Researcher: The target is a phage associated protein from Neisseria: MTDNINPKHYRQHAHECIEFTQHLNFNLGNAFKYIWRHREKNGREDLEKAMWYLKRQRDDAPKFKRLKYRRYDEMYGDLKDCGFDGDMEDALLAVLSAAYYIRDGEDNFAWATACVKYLLKKMPSETEQEE

The starting binder is a nanobody: DVQLVESGGGLVQAGGSLRLSCAASGFTFSDYTMYWGRQAPGKGREWVSGIAPNPSIAAYASSVKGRFTISRDNAKNTLYLQMNNLKPEDTALYYCARNPNPNGFFVTLDDLHWGQGTQVTVSS

Predicted complex (target, then binder):
């Protein structure tokens, strides 16, 4: 089981998920990761985890270092190059926006939440028994 | 030229309802995320609600969630805000706004294309 040691073999996009999450705090990084991988991994369960981390970030409001504009702008462009469909792209962009502006990010948590809820609405309800 | 013209403001008693409209022209309305913002006397402008080109995706500031409903009619190039259970704290100049680019969401309010605003006053 060496696949986890060399993640480049699983690249399906121009950029790797860690290129984004390494710049985010714990909660937003996990939310981003679970949105990113849900179609390739645990589907509905991953989106529910993303929702949980978004809720914790909003409710607990931990202090963290916000992205600077240059970093946000680079990540925005990189994400647009990844080829996600519009619904996934919007969800991932909403998480990045929340990481850039924490005050407006309370409102941008609402965007991330709305995007993830929409992705969940499109999912089948049975998930965990197939893996 | 991008034009956003708000209407439907007025004076209403607390607990009442009001529906705002925003007529949009000069761009492909259905391609853009649209927003409502507001500015109370002596305060900075704040985001109230937004709706994506996919109208199933809408978001609300915590202060209005459950009371306000954003909607859009792409055939009429019109954005709406239904405001229920209004409170004196909702008194403000309400603005329609368009995202700077097609798709995506704002990162700062200064990047948005704002309308002229319509006054909402909620009395006790």
């Amino acid at each position: 089981m060496t696949d986890n040691i060399n993640p480049k073999h699983y690249r399906q996009h121009a950029h790797e998920c860690i290129e984004f999450t390494q710049h985010l705090n714990f909660n937003l990084g996990n939310a981003f990761k679970y949105i990113w991988r849900h179609r390739e991994k645990n589907g509905r369960e991953d989106l529910e985890k993303a929702m949980w981390y978004l809720k914790r970030q909003r409710d607990d409001a931990p202090k963290f270092k916000r992205l600077k504009y240059r970093r946000y702008d680079e990540m925005y462009g990189d994400l647009k190059d990844c080829g996600f469909d519009g619904d996934m792209e919007d969800a991932l962009l909403a998480v990045l926006s929340a990481a850039y502006y924490i005050r407006d990010g309370e409102d941008n948590f609402a965007w991330a939440t709305a995007c993830v809820k929409y992705l969940l609405k499109k999912m089948p309800s049975e998930t965990e028994q197939e893996e | 030229d991008v034009q956003l013209v708000e209407s439907g403001g007025g004076l209403v008693q607390a607990g009442g309802s009001l529906r705002l409209s925003c007529a949009a022209s000069g761009f492909t309305f259905s391609d853009y995320t649209m927003y409502w913002g507001r500015q109370a006397p002596g305060k900075g402008r704040e985001w109230v609600s937004g709706i994506a080109p996919n109208p199933s995706i809408a978001a609300y500031a915590s202060s209005v969630k459950g009371r306000f409903t954003i909607s859009r009619d792409n055939a009429k190039n019109t954005l709406y805000l239904q405001m229920n259970n209004l409170k004196p704290e909702d008194t403000a100049l309400y603005y329609c706004a368009r995202n700077p680019n097609p798709n995506g969401f704002f990162v700062t309010l200064d990047d948005l294309h704002w309308g002229q605003g319509t006054q909402v006053t909620v009395s006790s």

Where do they meet?

Modeller: On a mostly helical face of the target. Nanobody T33, Y35, I57, A59 and F105 gather around target W111, while N54, S56 and I57 of the CDR2 loop lie against target Y118. Acidic side chains, including target D90, border this aromatic patch. Numbering runs sequentially along each chain, without an antibody scheme, and mutations always name nanobody residues. All structures and outcomes here are computed predictions, not measurements.

Researcher: In CDR2, I51 only grazes target W111. What does I51→W do?

Modeller: The design ranks worse than the start, which stays as the parent sequence. No reliable pose emerges. Tryptophan may be too bulky for the base of the loop.

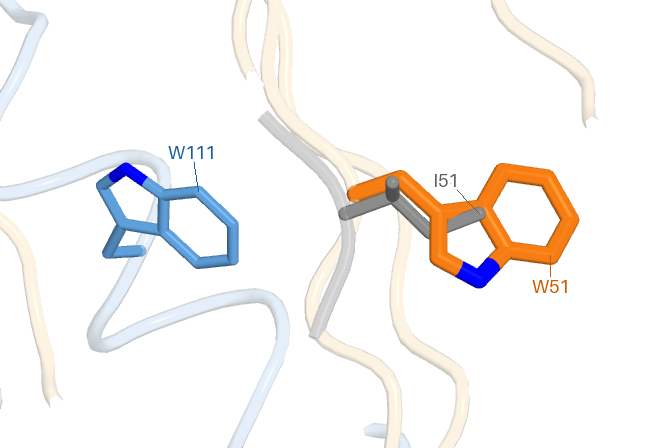
I51→W beside target W111, with the old side chain gray, the new one orange and target residues blue. Each close-up shows one of several predicted models, with close polar atoms joined by dashes; the description keeps to bonds found in a majority of the models.

Researcher: And T33→I in CDR1, where the threonine rests against target W111?

Modeller: Computed binding is essentially unchanged, and the mutation is not kept. Isoleucine meets the same ring, apparently gaining nothing from being more hydrophobic.

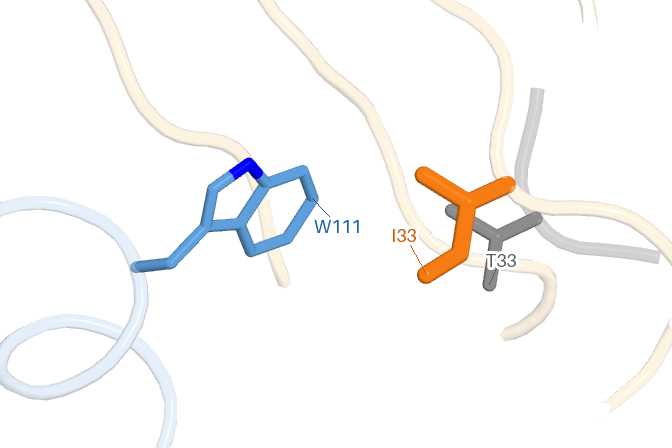
T33→I beside target W111.

Researcher: What about N101→Y with F106→M in CDR3? N101 has no consistent partner, and F106 brushes target S97, N108 and W111.

Modeller: This design ranks better and becomes the parent sequence. Nanobody Y101 hydrogen-bonds to target Y69 and D73 and lies against target Y76, while M106 only skims target S97. The pose shifts: the nanobody's G104 backbone bonds to target D90, its V107 reaches target Y69, and its K65 leaves the like-charged target K117. Tyrosine's ring and hydroxyl plausibly explain the gain, though neither mutation appears alone.

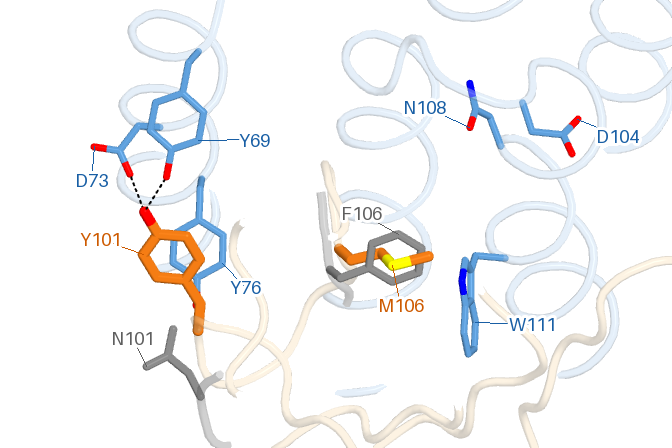
N101→Y and F106→M with target Y69, D73, Y76, D104, N108 and W111.

Researcher: Suppose Y101→N reverts that tyrosine, alongside V107→T in CDR3. The valine touches target Y69, Y72, S97 and Y100.

Modeller: Computed binding goes down sharply. N101 finds no steady partner, T107 trades the valine's packing for a backbone hydrogen bond to target R103, and the shifted pose loses contacts with target D90 and C115. A hydroxyl may suit those target rings less than a methyl, but the reversion could be equally responsible.

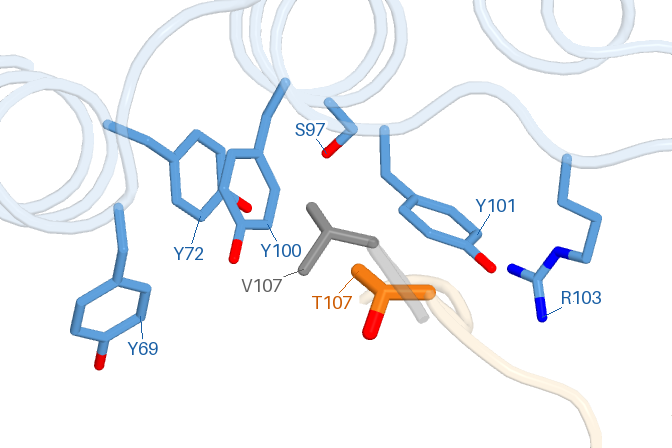
V107→T among target Y69, Y72, S97, Y100, Y101 and R103.

Researcher: How about N54→E with L109→Y? N54 hydrogen-bonds to target D87 and Y118, and L109 in CDR3 is just within reach of target Y101 and R103.

Modeller: That ranks far worse than the parent sequence. Y109 settles against target R103, and E54 keeps target Y118 but loses the bond to target D87. An acid near that aspartate is probably repelled, although the second mutation may contribute.

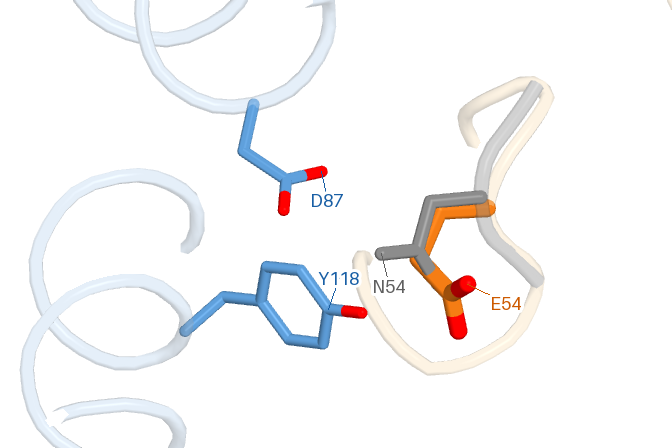
N54→E with target D87 and Y118.

Researcher: Take I51→L with L109→F. The old residues lightly touch the target, the former at W111 and the latter at Y101 and R103.

Modeller: The pair ranks worse. L51 stays marginal, while F109 packs against target Y101 and R103. Elsewhere, CDR3 loses its hydrogen bonds to target D73 and D90 and the V107 contact with target Y69. The added packing may come at the expense of the loop's fit.

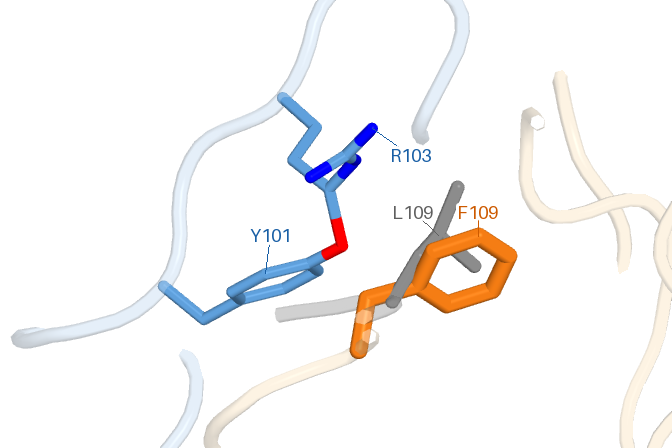
L109→F with target Y101 and R103.

Researcher: What happens with I57→Y and F105→L? Both old residues contact target W111 and C115. I57 also meets target Y118, and F105 target D90 and A94.

Modeller: Computed binding drops steeply, and the nanobody has no dependable placement. Enlarging one side chain and shrinking another may spoil their shared fit around target W111, but their effects cannot be separated.

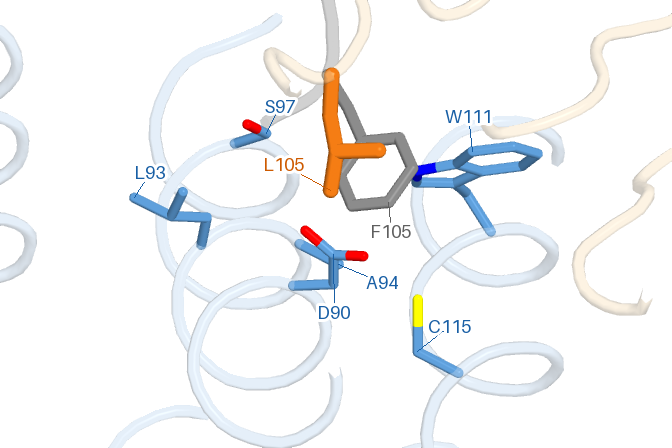
F105→L with target D90, L93, A94, S97, W111 and C115.

Researcher: And I57→V alone, trimming the side chain that spans target W111, C115 and Y118?

Modeller: It ranks worse. Valine retains those partners and adds target A114, yet CDR3 loses its bonds to target D73 and D90. Perhaps the shorter side chain subtly changes how the nanobody sits, since the local contacts don't explain the decline.

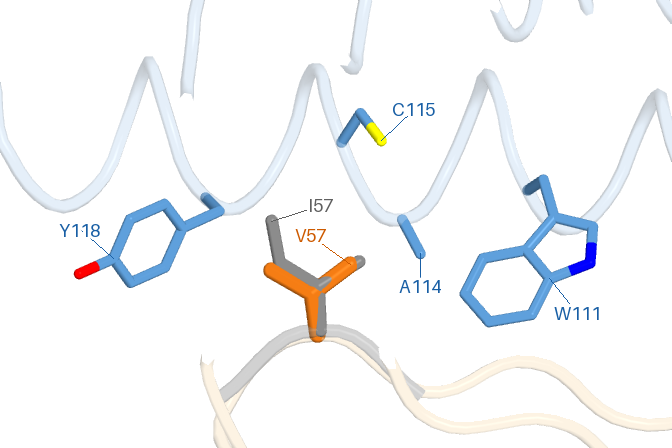
I57→V with target W111, A114, C115 and Y118.

Researcher: In CDR2, G50 and I51 both have only glancing contact with target W111. What of G50→N with I51→Y?

Modeller: The design ranks far worse, with no trustworthy pose. Both mutations add bulk at the base of the loop, so crowding is a reasonable guess, as with tryptophan at 51.

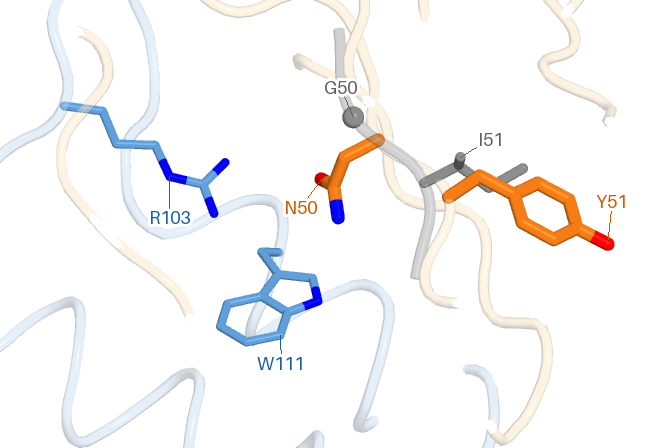
G50→N and I51→Y with target R103 and W111.

Researcher: Nanobody S56 lies against target Y118. How does S56→I fare?

Modeller: Computed binding goes down a long way. There is no convincing pose to inspect, but this single mutation suggests that the CDR2 turn needs something small or polar here.

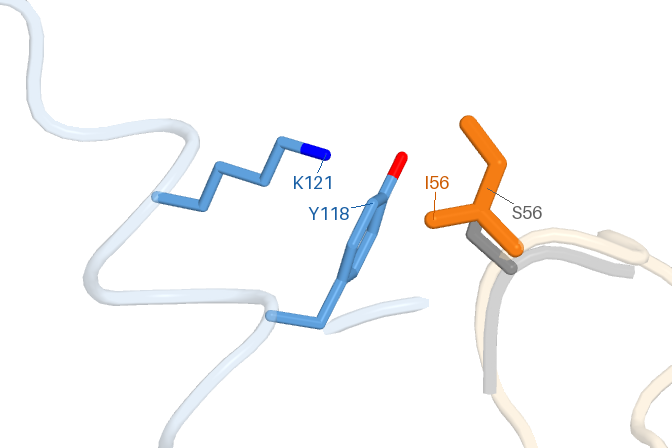
S56→I with target Y118 and K121.

Researcher: Consider A59→R with P102→A. In CDR2, A59 touches target W111, and in CDR3 the P102 backbone hydrogen-bonds to target Y76.

Modeller: It ranks worse than the parent sequence. R59 adds target A110, A102 preserves the backbone bond, and nanobody V107 picks up target Y101. However, the CDR3 bonds to target D73 and D90 disappear. Losing proline may loosen that loop, or arginine's charge may fit its nonpolar surroundings poorly.

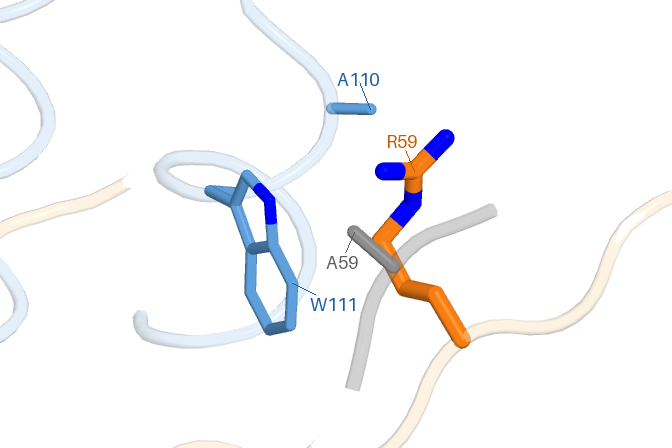
A59→R with target A110 and W111.

Researcher: What about F105→P with M106→T? F105 sits against target D90, A94, W111 and C115, while M106 grazes target S97.

Modeller: There is a large fall in computed binding. P105 contacts target Y72 and Y76 instead, and T106 makes only faint contacts. Nanobody A52 now meets target W111, but CDR3 loses its bonds to target D73 and D90. Removing the phenyl ring and constraining the backbone are likely costs, though threonine may share the blame.

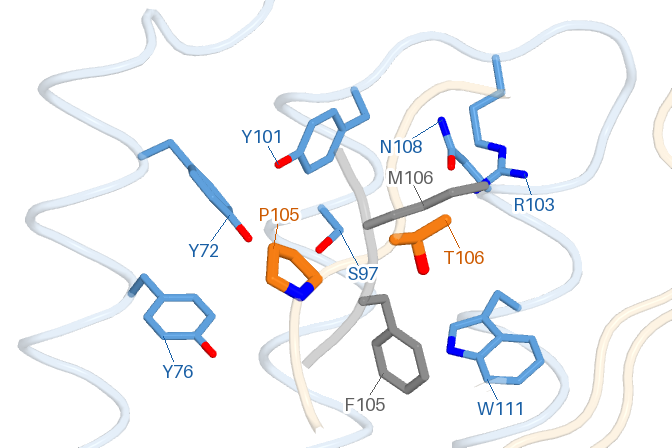
F105→P and M106→T with target Y72, Y76, S97, Y101, R103, N108 and W111.

Researcher: Suppose I57→V comes with A58→M. I57 contacts target W111, C115 and Y118, and its neighbour A58 brushes target W111 and A114.

Modeller: The ranking is about level, so the parent sequence stays. V57 again adds target A114, M58 remains peripheral, and the nanobody's P102 backbone gains a bond to target K80. Since valine alone ranks worse, methionine appears to compensate, perhaps by preserving the seating of CDR3.

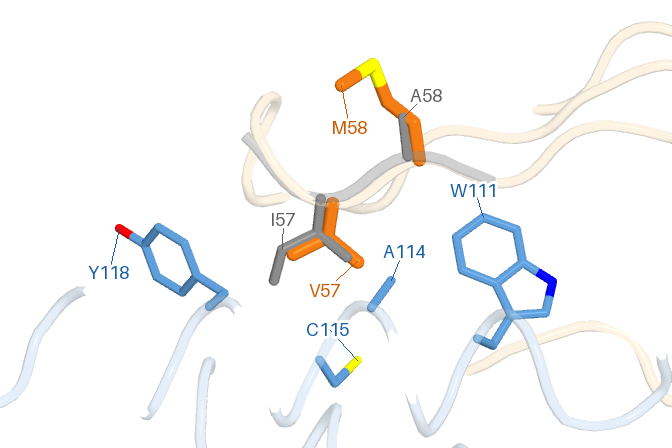
I57→V and A58→M with target W111, A114, C115 and Y118.

Researcher: And I57→L, offering an isomer to those same target residues, W111, C115 and Y118?

Modeller: That ranks far worse. Leucine touches target A114 and Y118 but lets go of target W111 and C115, and nanobody Y101 loses its bond to target D73. Branching next to the backbone, which isoleucine and valine share, seems to matter here.

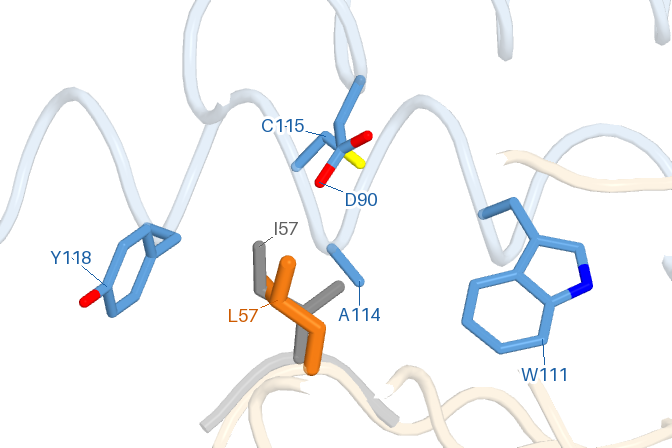
I57→L with target D90, W111, A114, C115 and Y118.

Researcher: What follows from N54→R with V107→S? N54 bonds to target D87 and Y118, and V107 nestles among target Y69, Y72, S97 and Y100.

Modeller: Computed binding falls heavily, leaving no well-defined pose. Arginine may be too long to reproduce asparagine's hydrogen bonds, and serine offers little nonpolar surface to the target tyrosines. Either could account for it.

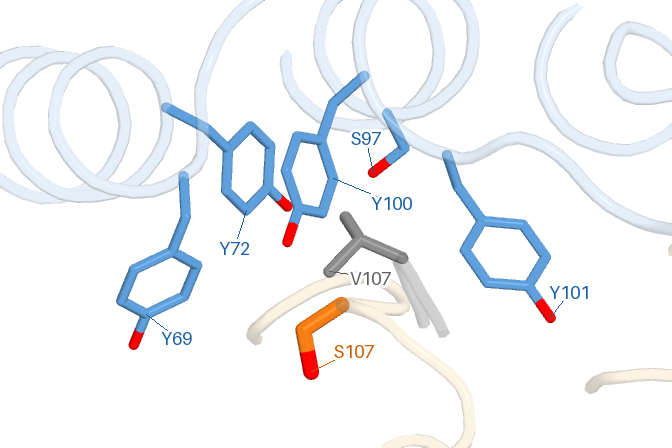
V107→S with target Y69, Y72, S97, Y100 and Y101.

Researcher: How about N54→V with N103→Y? N54 has those bonds to target D87 and Y118, while N103 in CDR3 bonds to target K80 and, through its backbone, target Y76.

Modeller: This ranks far worse too, and the complex cannot be placed reliably. Valine's side chain cannot hydrogen-bond, and tyrosine is much larger than asparagine, so either polar contact may be disrupted.

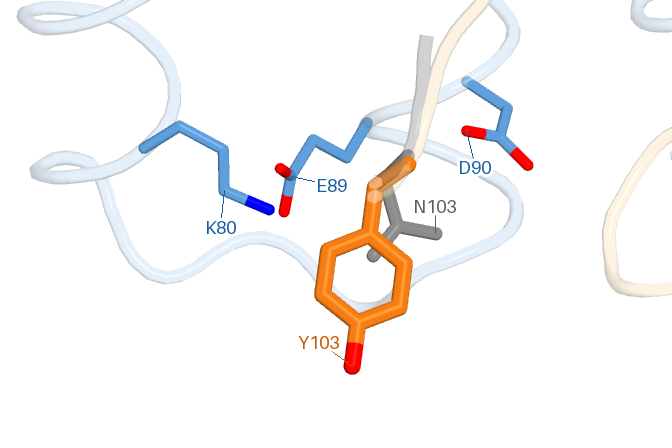
N103→Y, laid onto the parent sequence's pose, with target K80, E89 and D90.

Researcher: What does A59→L do, where the alanine touches target W111?

Modeller: Computed binding goes up, and this becomes the parent sequence. Leucine covers target A110 as well as target W111, although nanobody G104 loses its bond to target D90 and V107 leaves target Y69 and Y72. Burying more nonpolar surface probably outweighs those losses. Arginine reaches the same residues, but it brings a charge and is only seen with a second mutation.

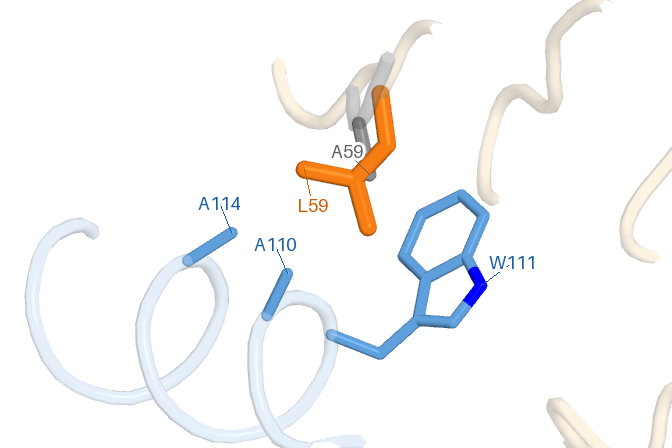
A59→L with target A110, W111 and A114.

Researcher: And P53→R with P100→Y? P53 in CDR2 just grazes target D90, and P100 in CDR3 has no stable target contact.

Modeller: The design ranks better, and both mutations are kept. R53 forms salt bridges with target E89 and D90, despite lying near the positive target K80. Nanobody Y100 only brushes target Y69, but nanobody Y101 gains packing against target Y69 and D73. Target Y76 gains a hydrogen bond from nanobody N103 and loses the one from P102. Charge pairing is the likeliest explanation, though removing either proline could also help a loop settle.

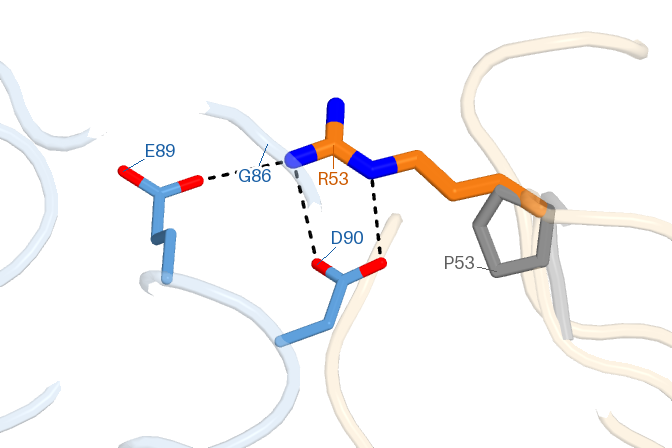
P53→R with target G86, E89 and D90.

Researcher: Which design is best overall?

Modeller: The one carrying P53→R, A59→L, P100→Y, N101→Y and F106→M. It ranks far better than the start, with a confidently predicted interface. Its sequence is: DVQLVESGGGLVQAGGSLRLSCAASGFTFSDYTMYWGRQAPGKGREWVSGIARNPSIALYASSVKGRFTISRDNAKNTLYLQMNNLKPEDTALYYCARNYYPNGFMVTLDDLHWGQGTQVTVSS

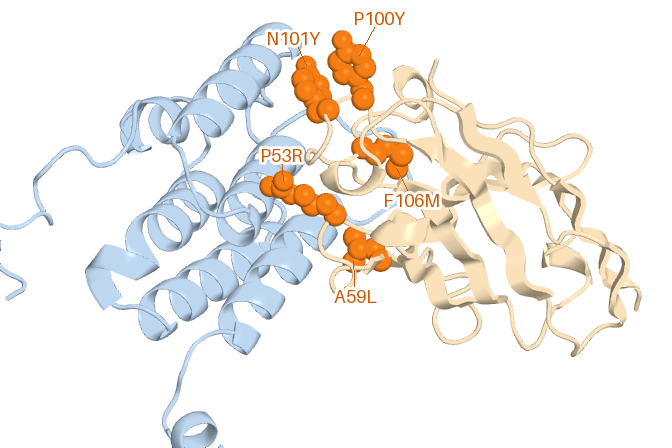
The whole final complex, with the target pale blue, the nanobody pale orange and side chains that differ from the start as orange spheres.

Researcher: So what does this target want from a binder?

Modeller: The predictions favor a closely fitted nonpolar core around target W111, made of isoleucine at nanobody position 57, leucine at 59 and phenylalanine at 105, with a small serine at 56 against target Y118. Around it they favor polar partners: arginine at 53 for target E89 and D90, asparagine at 54 for target D87, tyrosine at 101 for target Y69, D73 and Y76, and asparagine at 103 for target Y76, K80, E89 and D90. Valine at 107 supplies a nonpolar contact with target Y100. The evidence is most direct at nanobody positions 56, 57 and 59, since the others change only in pairs.

The predictions argue against bulk at nanobody positions 50, 51 and 56, leucine at 57, an acid at 54, a polar residue at 107 and losing the ring at 105, again partly on paired evidence. Extra contacts alone are not enough: the designs with an aromatic residue at 109 gain packing at the edge, lose CDR3 hydrogen bonding and rank worse.